Interviewer: The target is a putative lipoprotein from Enterobacteriaceae.

Target sequence: MPFLQHSVVANQLTLLKYNAGLADPQIQAKGDTLYVTGEQVKYRDSREGIIRANRIVMNDLPDGIKTIRITGKSP

Starting nanobody: QVQLVETGGGLVQAGGSLRLSCAASGNDFRFLDMGWYRQAPGKQRELVAAITKKGRTKYADSVQGRFTISRDNAKNAVYLQMNSLTPEDTAVYFCNAKRARIEGDDDPVEYWGQGTQVTVSS

Designer: The structures and outcomes we discuss are computed predictions, plausible but not confirmed by measurement.

Interviewer: What does I102L/G104N do in the binder's CDR3?

Designer: It makes a far better predicted binder, which becomes the parent for subsequent mutations. Leu102 keeps isoleucine's packing against target Asn54 and Met58 and adds Ile68, while Asn104 grazes target Ile50. Binder Glu103 gains hydrogen bonds and packing but loses a salt bridge. Neither mutation can be credited alone.

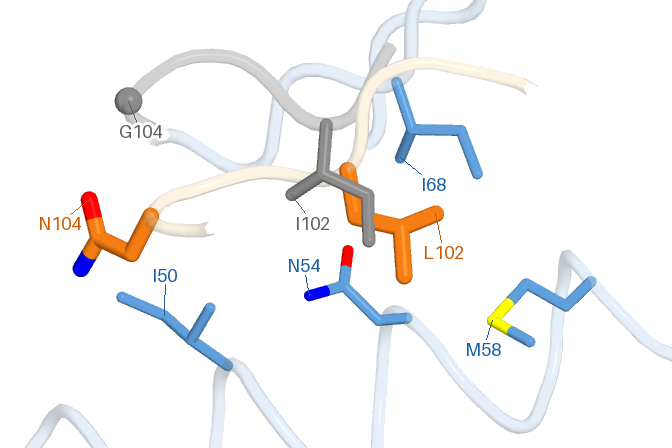
I102L/G104N near target Ile50, Asn54, Met58 and Ile68, with old side chains gray, new ones orange and target residues blue. Here and below, any dashes link polar atoms that lie close in one sampled model; a bond that most other predictions lack is treated as absent in the text.

Interviewer: And K54R/R56L, in CDR2?

Designer: Predicted binding is about the same, so the parent stays. Salt bridges to target Asp60 and Asp63 disappear; Arg54 rests against target Pro62 and Asp63, and Leu56 hardly reaches the latter. The bridges may be dispensable, or the new packing may compensate.

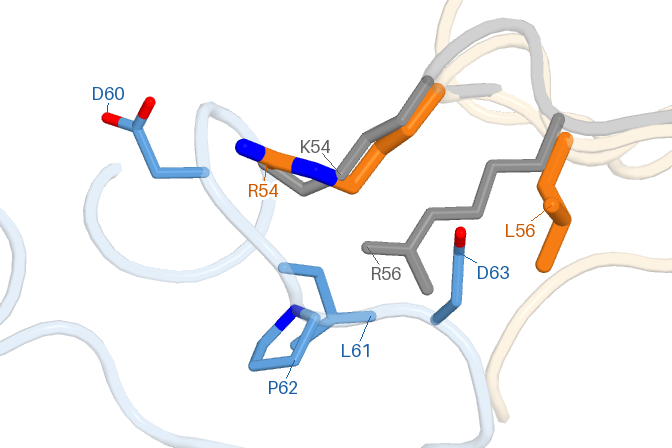
K54R/R56L beside target Asp60 through Asp63.

Interviewer: How about F31Q/R101Q, in CDR1 and CDR3?

Designer: This candidate is a poorer predicted binder. Gln101 preserves arginine's backbone hydrogen bonds to target Lys66 and Ile68. Phe31, however, lies against both Met58 and Asn59 on the target's helix, and glutamine keeps only Met58. Losing the ring's broad surface is the likelier cost.

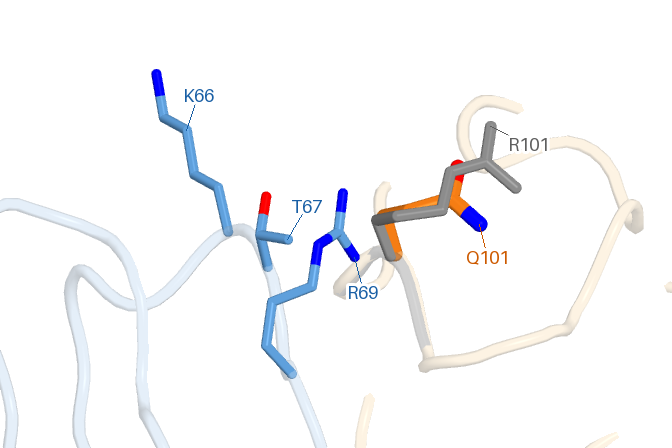
R101Q with target Lys66, Thr67 and Arg69.

Interviewer: What comes of L102Q/E103F, in CDR3?

Designer: A far poorer predicted binder, with no reliable placement on the target. In the parent, Leu102 meets hydrophobic target residues Met58 and Ile68, and Glu103 hydrogen-bonds along the target's strand. A polar amide at 102 or a bulky ring at 103 could upset that fit.

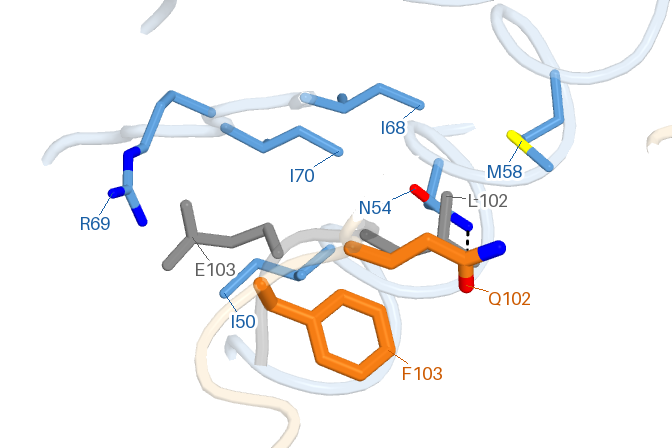
L102Q/E103F among target Ile50, Asn54, Met58 and Ile68 through Ile70.

Interviewer: And F31Y/K54I, in CDR1 and CDR2?

Designer: That pair gives a poorer predicted binder. Tyr31 retains the ring's packing and adds a hydrogen bond to target Asn59. Ile54 still touches target Asp63 but loses lysine's salt bridge to Asp60. A purely hydrophobic side chain probably suits this acidic loop badly.

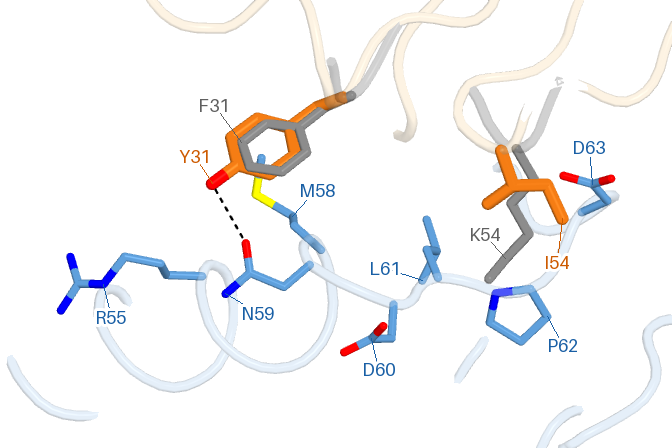
F31Y/K54I beside target Met58, Asn59, Asp60 and Asp63.

Interviewer: What about F31Y/K53R, in the same loops?

Designer: It is a comparable predicted binder, and the parent stands. Tyr31 again bonds to target Asn59. Where Lys53 only brushes the target's loop, arginine leans on its Leu61 and hydrogen-bonds to the backbone of Pro62 and Ile65. These extra contacts bring no evident benefit.

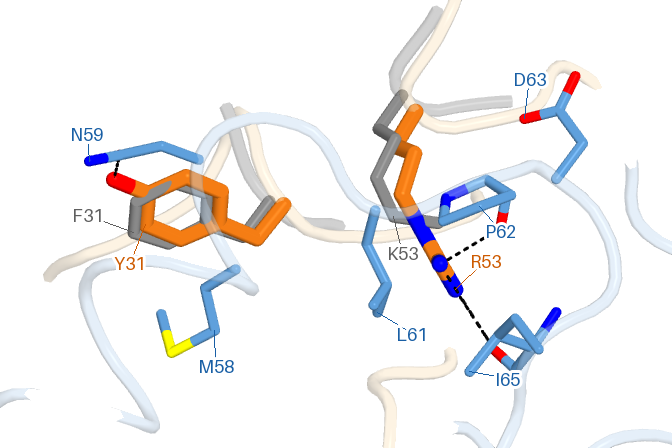
F31Y/K53R with target Asn59, Leu61, Pro62 and Ile65.

Interviewer: How does K53S/E103D fare, in CDR2 and CDR3?

Designer: The result is a poorer predicted binder. Ser53 loses lysine's light touch on the target's loop. Asp103 keeps glutamate's hydrogen bonds but, one carbon shorter, no longer packs against target Ile50. Reach may matter at either position.

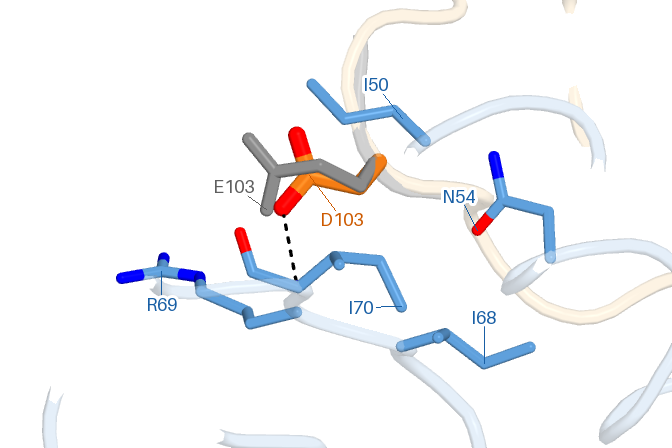
E103D near target Ile50, Asn54 and Ile68 through Ile70.

Interviewer: And L102M alone, in CDR3?

Designer: This is a better predicted binder and becomes the parent. Methionine keeps leucine's contacts with target Asn54 and Met58 but drops Ile68, so the contacts don't explain the gain. Perhaps its flexible, unbranched chain settles more comfortably against the helix.

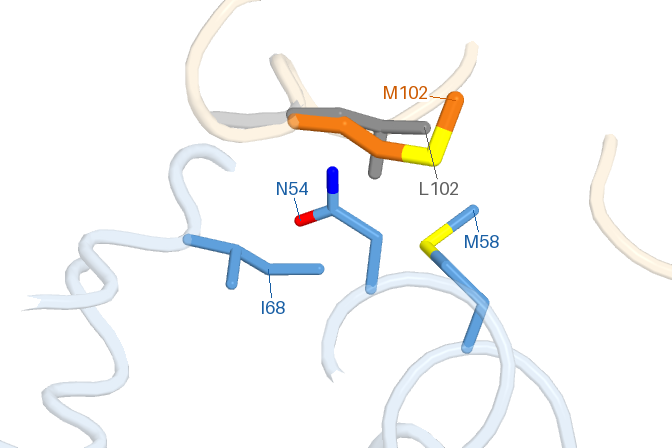
L102M beside target Asn54, Met58 and Ile68.

Interviewer: What happens with K53E/K54S, in CDR2?

Designer: The candidate is a much poorer predicted binder, and its position on the target is uncertain. In this parent, Lys53 and Lys54 form salt bridges with target Asp63 and Asp60, respectively. Removing both positive charges and adding a negative one probably repels that loop.

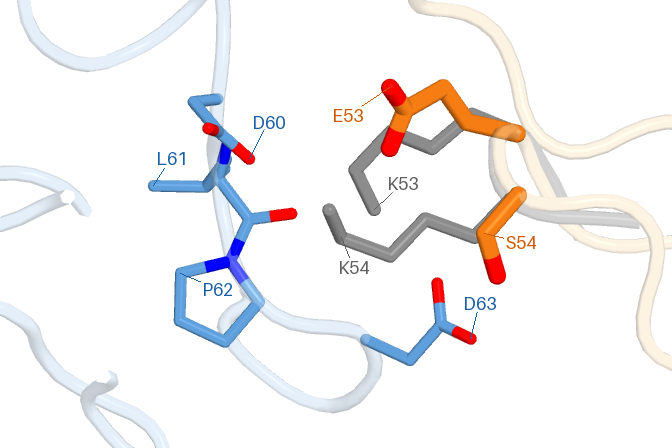
K53E/K54S overlaid on the parent's pose, near target Asp60 through Asp63.

Interviewer: And F31M/K54Y, in CDR1 and CDR2?

Designer: It is a far poorer predicted binder, without a dependable pose. The binder gives up Phe31's ring against the target's helix and Lys54's charge beside the acidic loop. Either loss, or tyrosine's bulk, could be responsible.

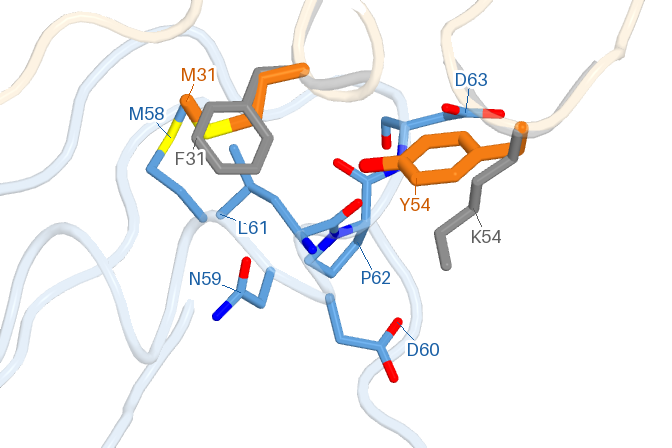
F31M/K54Y overlaid on the parent's pose, near target Met58, Asn59, Asp60 and Asp63.

Interviewer: What does A100V/R101K do in CDR3?

Designer: It yields a much poorer predicted binder. Lys101 keeps arginine's contacts. Ala100 touches target Lys66, whereas valine also meets Leu61, Ile65, Thr67 and Ile68. Meanwhile, binder Lys53 loses its hold on target Leu61 and Asp63, suggesting that the branched valine crowds a tight space.

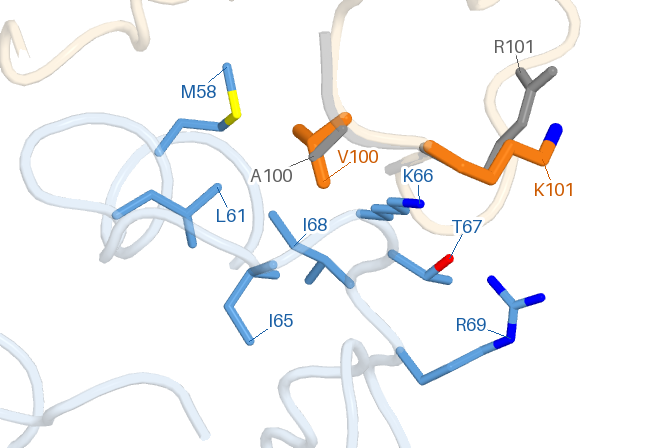
A100V/R101K among target Leu61 and Ile65 through Arg69.

Interviewer: How about R30H/K54N, in CDR1 and CDR2?

Designer: We get a better predicted binder, the new parent. Like arginine, His30 hydrogen-bonds to target Asn59. Asn54 trades the salt bridge with target Asp60 for hydrogen bonds to Asp63 and the Leu61 backbone, and binder Ala100 gains contact with target Met58. The short amide seems to suit this loop, though the mutations' effects aren't separated.

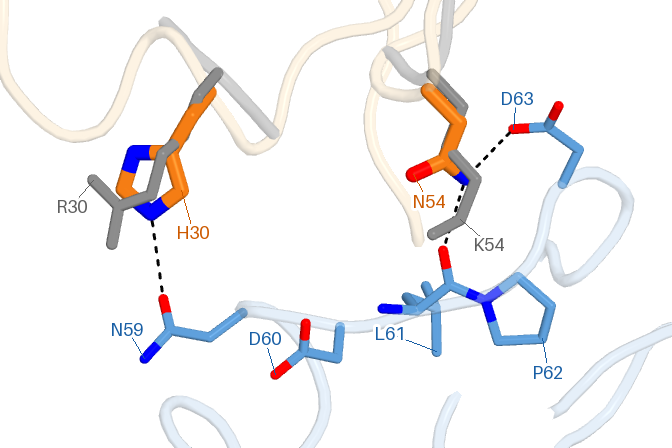
R30H/K54N beside target Asn59 through Asp63.

Interviewer: And D28E/R99V, in CDR1 and CDR3?

Designer: That is a far poorer predicted binder. Despite keeping its charge, Glu28 loses aspartate's salt bridge to target Arg55, and binder His30 and Phe31 both let go of target Asn59. Position 99 makes only glancing contact before and after, so I suspect a loosened CDR1, without excluding valine.

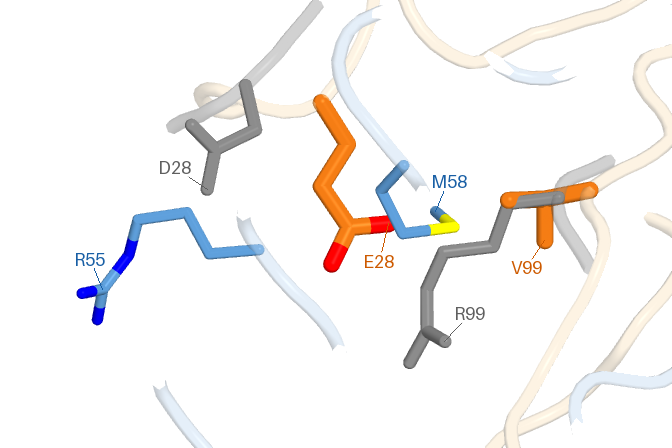
D28E/R99V with target Arg55 and Met58.

Interviewer: What about T52H/N104D, in CDR2 and CDR3?

Designer: Together they make a much poorer predicted binder, and the pose shifts. His52 loses threonine's hydrogen bond and packing with target Asp63, while Asp104 loses asparagine's contact with target Ile50. Binder Lys53 also loses its salt bridge. Histidine's size or the added negative charge might drive the movement.

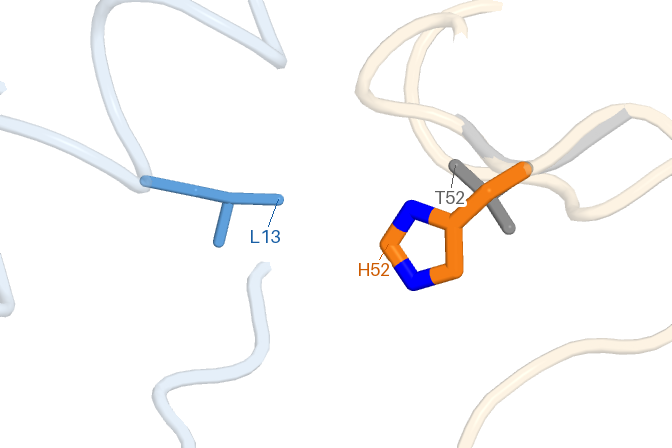
T52H near target Leu13, with the old binder overlaid on the new pose.

Interviewer: And F31Y/R56F, in CDR1 and CDR2?

Designer: Predicted binding is essentially unchanged, so the parent remains. Tyr31 keeps contact with target Met58 but not Asn59. Phe56 merely skims target Asp63, where arginine forms a salt bridge, again suggesting that this bridge is dispensable.

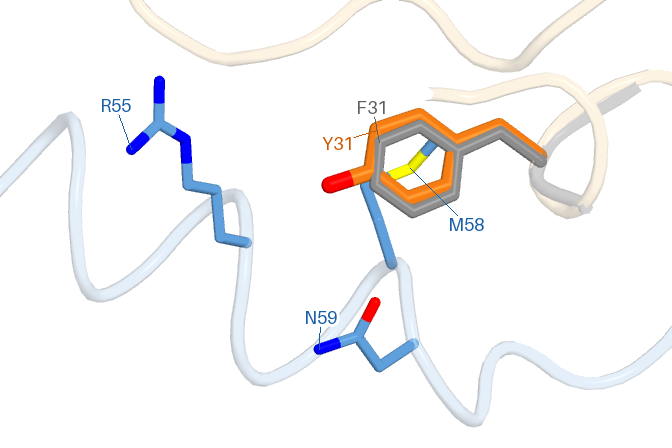
F31Y beside target Arg55, Met58 and Asn59.

Interviewer: How does K53Y/E103S fare, in CDR2 and CDR3?

Designer: It is a far poorer predicted binder, with no trustworthy pose. The parent's Lys53 and Glu103 form salt bridges with target Asp63 and Arg69, respectively. Neither replacement is charged, and serine is probably too short to reproduce glutamate's packing against target Ile50 and Ile70.

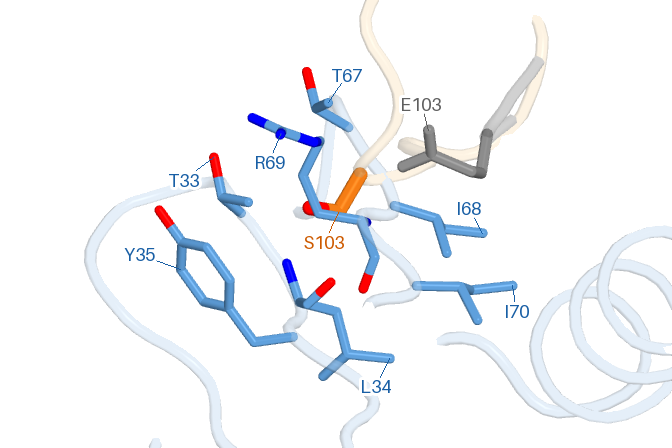
E103S overlaid on the parent's pose, with target Thr33 through Tyr35 and Thr67 through Ile70.

Interviewer: Which candidate is best overall?

Designer: The one carrying R30H/K54N/I102M/G104N, a far better predicted binder than the start, with a confidently modelled interface.

Its sequence: QVQLVETGGGLVQAGGSLRLSCAASGNDFHFLDMGWYRQAPGKQRELVAAITKNGRTKYADSVQGRFTISRDNAKNAVYLQMNSLTPEDTAVYFCNAKRARMENDDDPVEYWGQGTQVTVSS

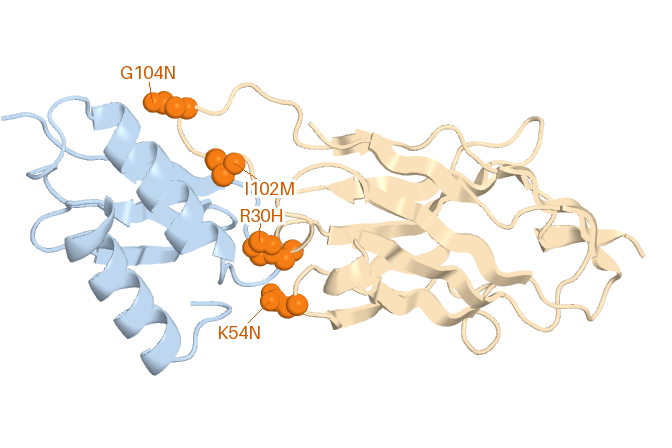
The final complex, with the target pale blue, the binder pale orange and the R30H/K54N/I102M/G104N side chains as orange spheres.

Interviewer: What does this target want from a binder?

Designer: The predictions favor a CDR3 whose backbone at 101 and 103 pairs with target Lys66 and Ile68, with small alanine at 100, flexible, hydrophobic methionine at 102, and Glu103 and Asn104 reaching target Ile50.

Along the target's helix, they favor binder Asp28 for its salt bridge, a hydrogen-bonding residue at 30 and an aromatic ring at 31. Facing the acidic loop, they favor compact Thr52, a positive charge at 53, and asparagine or a basic residue at 54. Position 56 looks tolerant.

They disfavor an acid at 53, hydrophobic residues at 54, extra bulk at 52 or 100, a longer acid at 28 and shorter side chains at 103. Only the preference for methionine over leucine at 102 rests on an isolated mutation; the rest is inferred from pairs.